The target is a DUF7678 domain-containing protein from a marine sediment metagenome, possibly just one domain of it: MYSTLPRNATGDLYRLSGVFEIENVTGSAITGKTNDGLFDIQAVIGRRPMPAGIQGGRISLLRVYDSAGPVVHYNGGWMVLPKPGLHRDLLDSIVKAVA

The starting design is an 85-residue minibinder: SYEERVKRVINEMKEEAKKYEGDEDMKEYVKTVKNYIKELEKYVEERKNISEDEQEDLIQYLKKAKADIISILENMKRRKEAAKQ

Predicted complex (target, then binder):
């Protein structure tokens, strides 16, 4: 089982599962939701840091939605900024998990 | 001083938004960024009497927020310019 996944991808999924419940993984794309059910999450996470990534990191696309719409949206650049507090903390946790 | 460092980063954020105030296509994003800065100011106000380590963490938090402000303004400017082509 574990031999069929890249080592770094397995580690990413393990660390991300501490931040949100992962529902689907397709290549570099990951979807899920927070355990409290408040947020849906979509991310594309590359193998290496890149200039187009959040903070020059590995996340090139991140969408976080609540019932009212997007609360975080990054796609090669910011489109919806995370409000300080809960939304920013979630972003920071995701970034840290795949650093 | 910590208070001076906070004021400096906040002022730098405001100056970034100010760069776009004359651009009609960017009005909604300038307003959004100004509101975001107000939320950051409230966030800082709620965190008085914090340790030196927490103060440094908050400064870095604000610097990341400033970089994100720069990113959204530049990204939306590029998208608006592309839409005119």
């Amino acid at each position: 089982m574990y031999s069929t996944l890249p080592r770094n991808a397995t580690g990413d999924l393990y660390r991300l599962s501490g931040v949100f419940e992962i529902e689907n993984v397709t290549g570099s794309a990951i979807t899920g939701k927070t355990n409290d059910g408040l947020f849906d999450i979509q991310a594309v996470i590359g193998r290496r840091p890149m200039p187009a990534g959040i903070q020059g990191g590995r996340i090139s696309l991140l969408r976080v939605y609540d019932s009212a719409g997007p609360v975080v949206h990054y796609n090669g650049g910011w489109m919806v900024l995370p409000k300080p507090g809960l939304h920013r903390d979630l972003l920071d946790s995701i970034v840290k998990a795949v650093a | 001083s910590y208070e001076e460092r906070v004021k400096r980063v906040i002022n730098e954020m405001k100056e970034e938004a100010k760069k776009y105030e004359g651009d009609e296509d960017m009005k909604e994003y300038v307003k959004t960024v100004k509101n975001y800065i107000k939320e950051l100011e409230k966030y800082v106000e709620e965190r008085k009497n914090i340790s030196e380590d927490e103060q440094e963490d908050l400064i870095q938090y604000l610097k990341k927020a400033k970089a994100d402000i720069i990113s959204i303004l530049e990204n939306m400017k590029r998208r608006k310019e592309a839409a005119k082509q």

The site centres on a target loop running from Gly77 to Gly85, with Trp78, Met79, Leu81, Pro82 and Pro84 along it and Arg88 and Asp92 in a nearby helix. The binder faces it with its second and third helices. Every structure and binding effect described here is computed, and none has been measured. Each design is compared with the template, the best design up to that point.

With methionine in place of the binder's Ile72, the first design is predicted to bind more tightly and becomes the template. Isoleucine, in the third helix, lies against the target's Trp78, Met79 and Leu81, while methionine keeps only Trp78 and Leu81. The contacts alone do not explain the gain, though a flexible, unbranched chain may fit this greasy patch more comfortably.

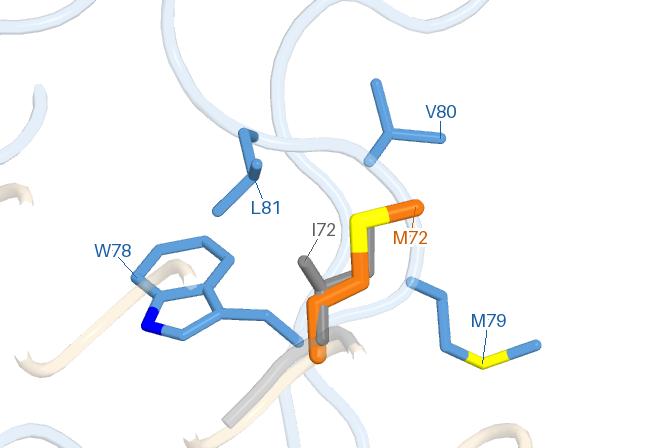
Methionine (new, orange) in place of Ile72 (old, gray), with the target's Trp78, Met79 and Leu81 in blue. The close-ups each come from a single predicted structure, whose polar contacts are dashed; a bond that most other predictions lack is treated as absent in the text.

Alanine in place of Asn35, in the binder's second helix, leaves predicted affinity about the same. Neither side chain makes lasting contact with the target, and the template keeps asparagine.

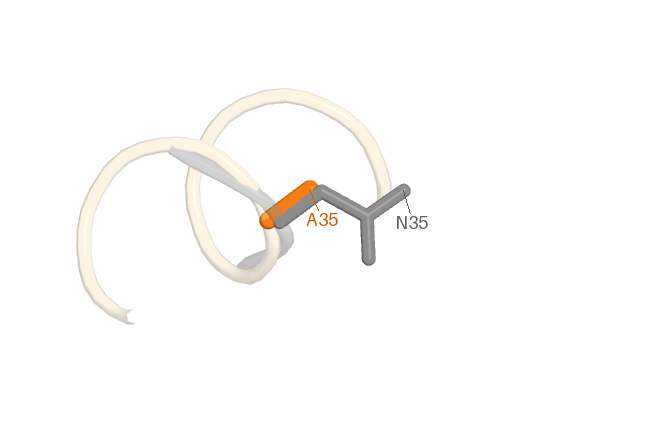
Alanine in place of Asn35, with no target residue near enough to draw.

Next door, tryptophan in place of Tyr36 makes predicted binding far weaker. Like tyrosine, it rests on the target's Leu81 and Pro82 and hydrogen bonds to the Pro82 backbone. However, the binder's Ser71 and Asn75 both lose their hydrogen bonds to the backbone of target Trp78. The larger ring may shift the binder enough to spoil bonds made by another helix.

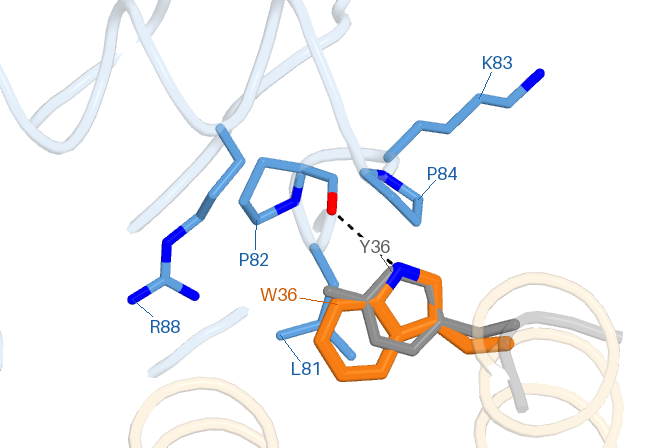
Tryptophan in place of Tyr36, beside the target's Leu81 and Pro82.

With asparagine in place of Ser71, in the third helix, the modelled interface improves greatly, and the edit joins the template. Serine already hydrogen bonds to the backbone of the target's Trp78. Asparagine keeps that bond and also lies against the residue, while the binder's Tyr43 gains contact with target Gly85. The longer amide plausibly bonds and packs at once.

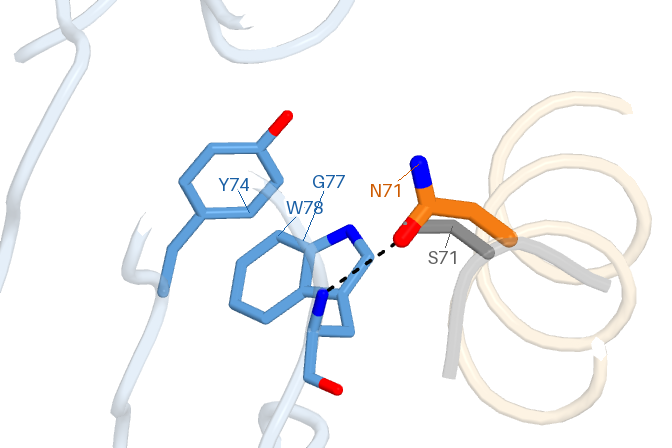
Asparagine in place of Ser71, near the target's Tyr74, Gly77 and Trp78.

Threonine in place of Lys64, on the same helix, is about level by the score, so lysine stays. Lysine forms a salt bridge with the target's Asp92 but sits near the likewise positive Arg88. Threonine only grazes the target's Gln55 and Arg88. Losing an attraction and a repulsion together may roughly cancel out.

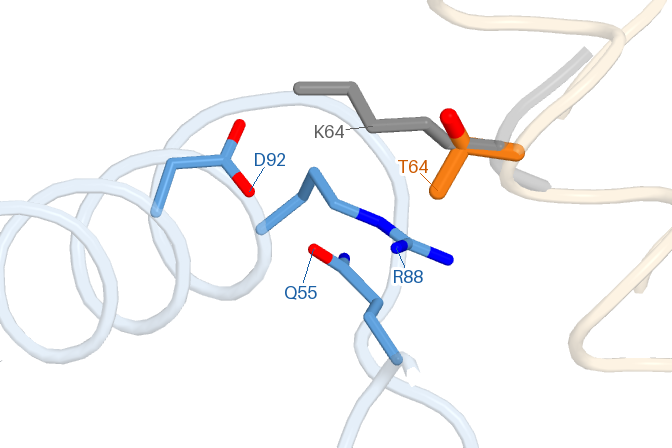
Threonine in place of Lys64, with the target's Gln55, Arg88 and Asp92.

Leucine in place of the binder's Asn75 gives a design predicted to bind more weakly. Both residues touch the target's Gly77, but leucine's hydrocarbon side chain cannot hydrogen bond to the Trp78 backbone, which probably accounts for the decline. Contact with target Met79 also passes from the binder's Arg79 to its Met72.

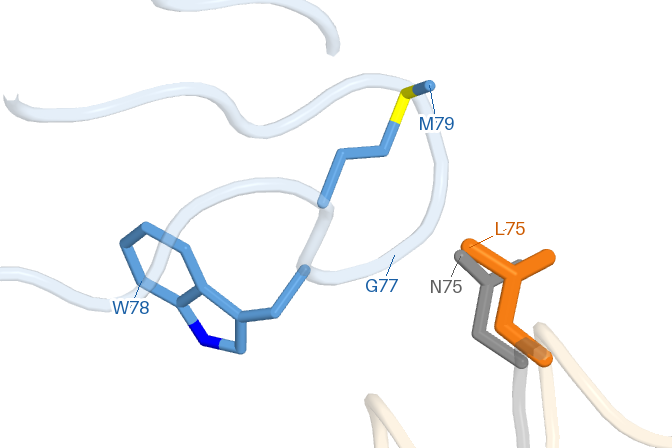
Leucine in place of Asn75, beside the target's Gly77, Trp78 and Met79.

With aspartate in place of the binder's Tyr36, predicted affinity is lower. The binder takes a different pose, in which aspartate leaves the target's Leu81 and Pro82 behind, touches Asn8 and Ala9, and hydrogen bonds to Ala9 and Thr10. These bonds belong to another arrangement, so they say little about the original site.

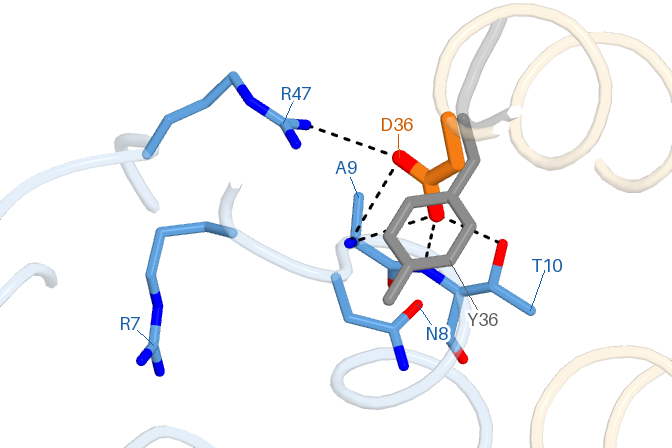
Aspartate in place of Tyr36, in an overlay with the target's Asn8, Ala9 and Thr10.

Arginine in place of the binder's Met72 is far inferior by the score. Methionine sits against the target's Trp78 and Leu81, but with arginine the complex cannot be placed reliably, so there are no new contacts to read. A likely reason is the cost of pushing a charge into a nonpolar patch.

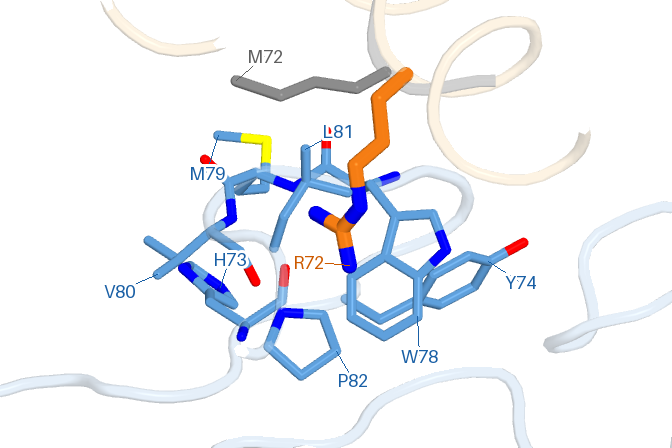
Arginine in place of Met72, in an overlay with the target's Trp78, Met79 and Leu81.

Glutamate in place of Lys31, in the second helix, leaves predicted binding essentially unchanged. The charge reverses, but neither residue holds any contact with the target, and the edit is dropped.

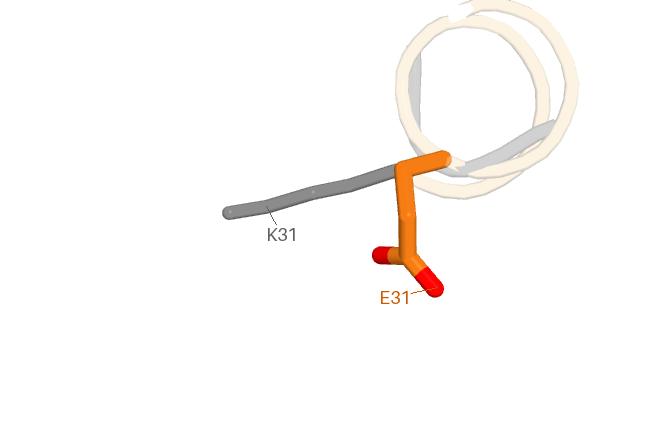
Glutamate in place of Lys31, with no target residue within drawing range.

The next design combines tryptophan in place of Tyr43 with serine in place of Asp68, and is predicted to bind far more weakly. No dependable pose emerges. In the template, Tyr43 on the second helix covers the target's Pro84 and Gly85. Asp68, on the third, touches and hydrogen bonds to target Trp78 and forms a salt bridge with Arg88. Extra bulk at one site or lost charge at the other could be responsible, and this design cannot separate them.

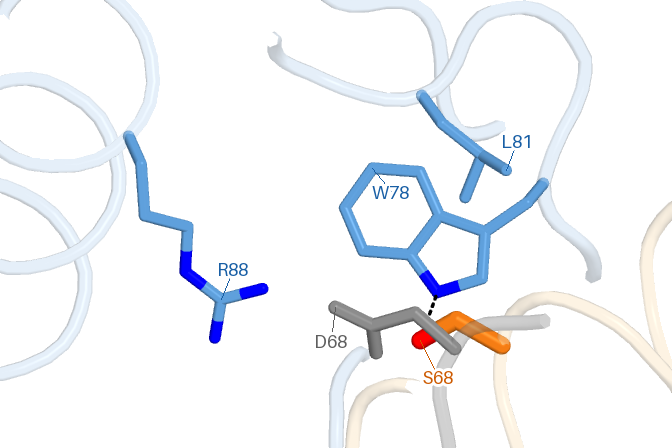
Serine in place of Asp68, near the target's Trp78, Leu81 and Arg88.

With threonine in place of the binder's Asn71, the modelled interface deteriorates sharply. Threonine still touches the target's Trp78 but makes no hydrogen bond to its backbone, and the binder's Asn75 loses its bond as well. Since serine could make this bond, threonine's branching may be the obstacle, more than its short reach.

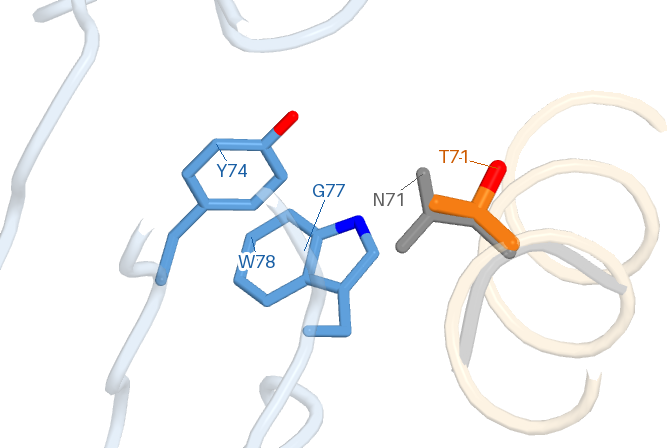
Threonine in place of Asn71, near the target's Tyr74, Gly77 and Trp78.

Phenylalanine in place of Tyr43, together with isoleucine in place of Arg79, leaves predicted affinity much as it was, and neither is kept. Phenylalanine covers the target's Pro84 and Gly85 as tyrosine does, suggesting that the ring matters more than the hydroxyl. Isoleucine, in the third helix, gives up arginine's contact with target Met79, while the binder's Tyr36 gains a hydrogen bond to target Arg88. Opposing effects could be hidden in the pair.

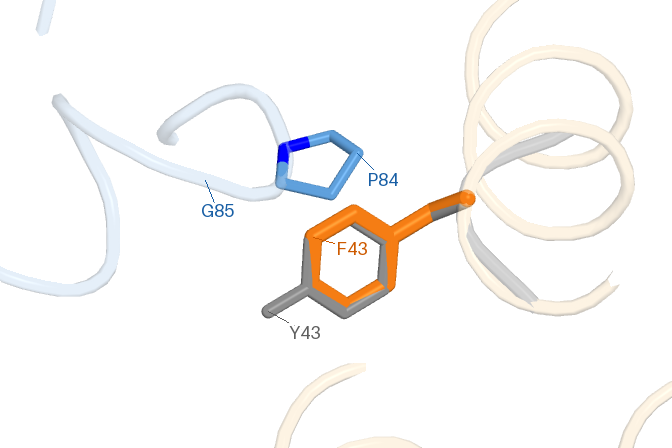
Phenylalanine in place of Tyr43, beside the target's Pro84 and Gly85.

Proline in place of the binder's Met76 makes predicted binding weaker. Methionine's contact with the target's Met79 disappears, as does that of the binder's Arg79, and the binder's Asn75 loses its bond to the target's Trp78 backbone. Proline lacks the backbone NH that a helix relies on, so it may distort this part of the third helix.

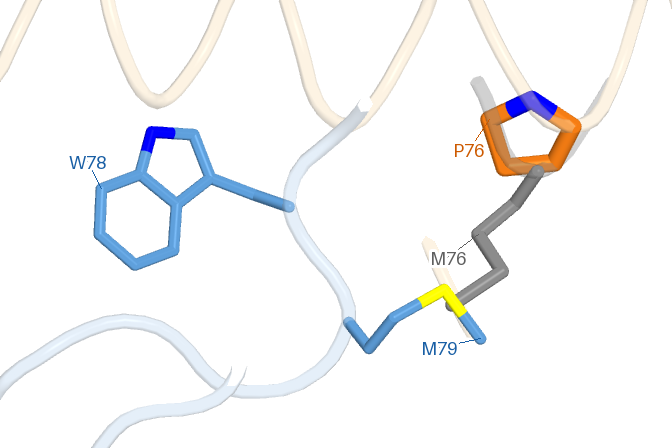
Proline in place of Met76, near the target's Trp78 and Met79.

With glutamate in place of Tyr61, in the third helix, the modelled interface is about as good as before, and tyrosine stays. Tyrosine touches the target's Pro84 and Arg88 and hydrogen bonds to the Gly85 backbone, whereas glutamate keeps only the Arg88 contact. The binder's Glu39 also lets go of Pro84, but its Tyr36 gains a hydrogen bond to Arg88, which may partly compensate.

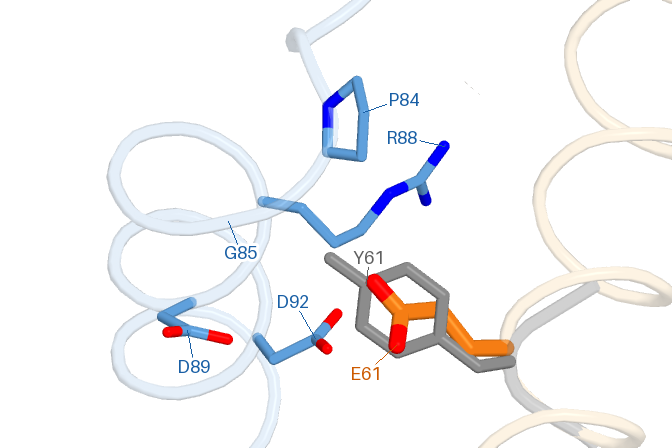
Glutamate in place of Tyr61, with the target's Pro84, Gly85 and Arg88.

Lysine in place of the binder's Asp68 gives a far lower predicted affinity, with no trustworthy pose. Aspartate links the target's Trp78 and Arg88 through a hydrogen bond and a salt bridge. Lysine cannot accept that hydrogen bond and would bring a positive charge toward Arg88, a plausible cause of the collapse.

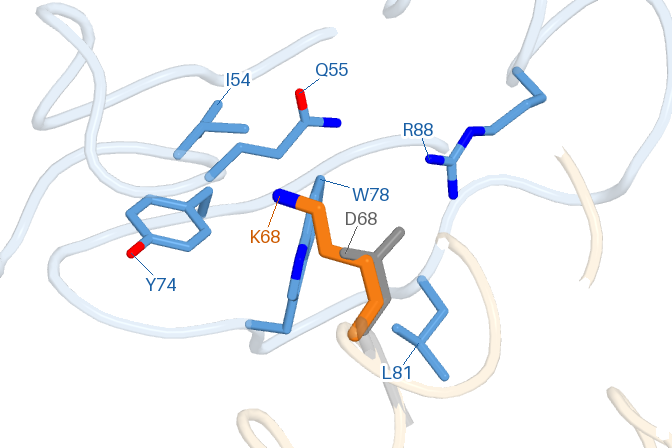
Lysine in place of Asp68, in an overlay with the target's Trp78 and Arg88.

Glutamate in place of the binder's Tyr43 is predicted to bind much more weakly, and again the pose is uncertain. The target's Pro84 and Gly85 offer a surface for a flat ring but no charged side chain to pair with. Given the phenylalanine design, losing the ring seems more serious than losing the hydroxyl.

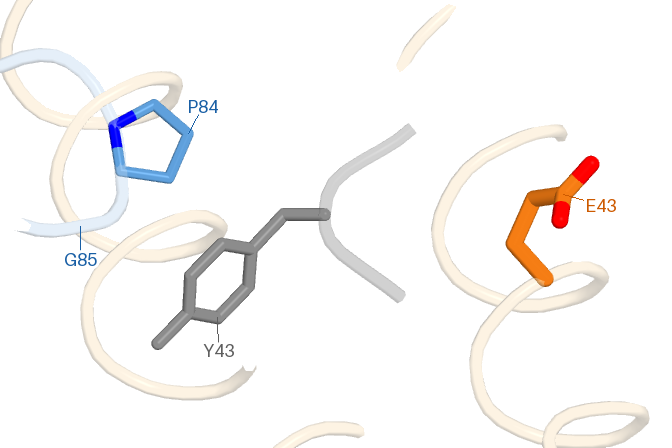
Glutamate in place of Tyr43, in an overlay with the target's Pro84 and Gly85.

With glutamate in place of Tyr36 and tyrosine in place of Met72, the design is superior by the score, and both edits enter the template. Glutamate keeps contact with the target's Leu81 but loses the packing and hydrogen bond at Pro82, and the binder's Tyr61 comes off target Pro84. Tyr72 spans the target's Trp78, Met79 and Leu81, adding Met79 to methionine's reach. A broad ring suits that patch, and a slimmer residue 36 might make room for it, but neither edit is tested alone.

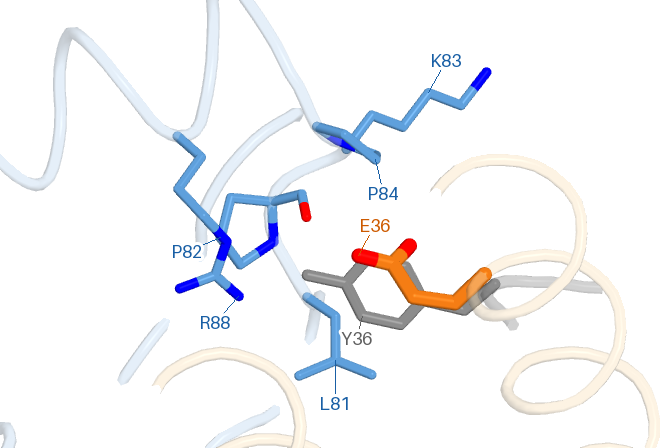
Glutamate in place of Tyr36, beside the target's Leu81 and Pro82.

Pairing proline in place of Glu36 with valine in place of Ala65 makes predicted binding far weaker and leaves the pose unresolved. In the template, Glu36 rests on the target's Leu81 and Ala65 only brushes Arg88. Proline may bend the second helix, or valine may crowd its surroundings on the third, and the blame cannot be divided.

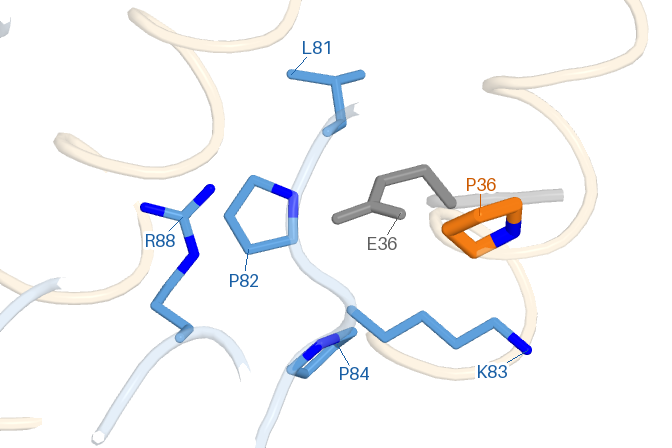
Proline in place of Glu36, in an overlay with the target's Leu81 and Pro82.

The best design overall carries Glu36, Asn71 and Tyr72. It has a confidently modelled interface and is predicted to bind far more tightly than the starting design: SYEERVKRVINEMKEEAKKYEGDEDMKEYVKTVKNEIKELEKYVEERKNISEDEQEDLIQYLKKAKADIINYLENMKRRKEAAKQ

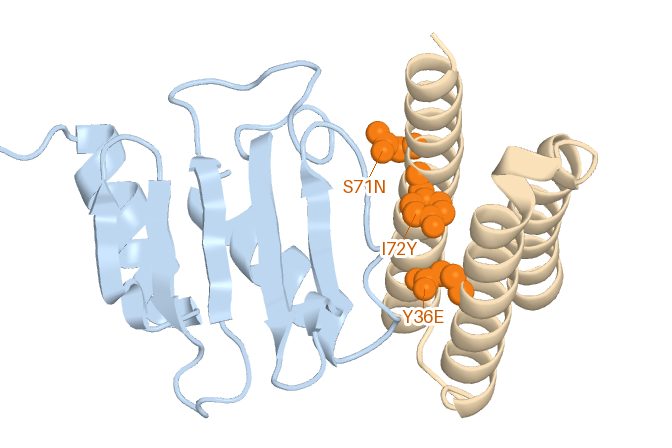
The final complex, with the target pale blue, the binder pale orange and the side chains changed from the start as orange spheres.

The predictions favor a binder organized around the target's Trp78. Asparagines at binder positions 71 and 75 hydrogen bond to its backbone, while aspartate at 68 bonds to it and pairs with target Arg88. Position 72 suits a large, uncharged side chain over the target's Trp78, Met79 and Leu81: methionine, or tyrosine when accompanied by Glu36. Methionine at 76 adds contact with target Met79, and position 43 suits a tyrosine-sized ring over the target's Pro84 and Gly85. Binder positions 31, 35, 61 and 64 tolerate the substitutions tried.

The predictions disfavor positive charge at binder positions 68 and 72, glutamate at 43, tryptophan or aspartate at 36, and proline within the contacting helices. They also disfavor threonine at 71 and leucine at 75, which still touch the target but give up the hydrogen bonds to its Trp78 backbone.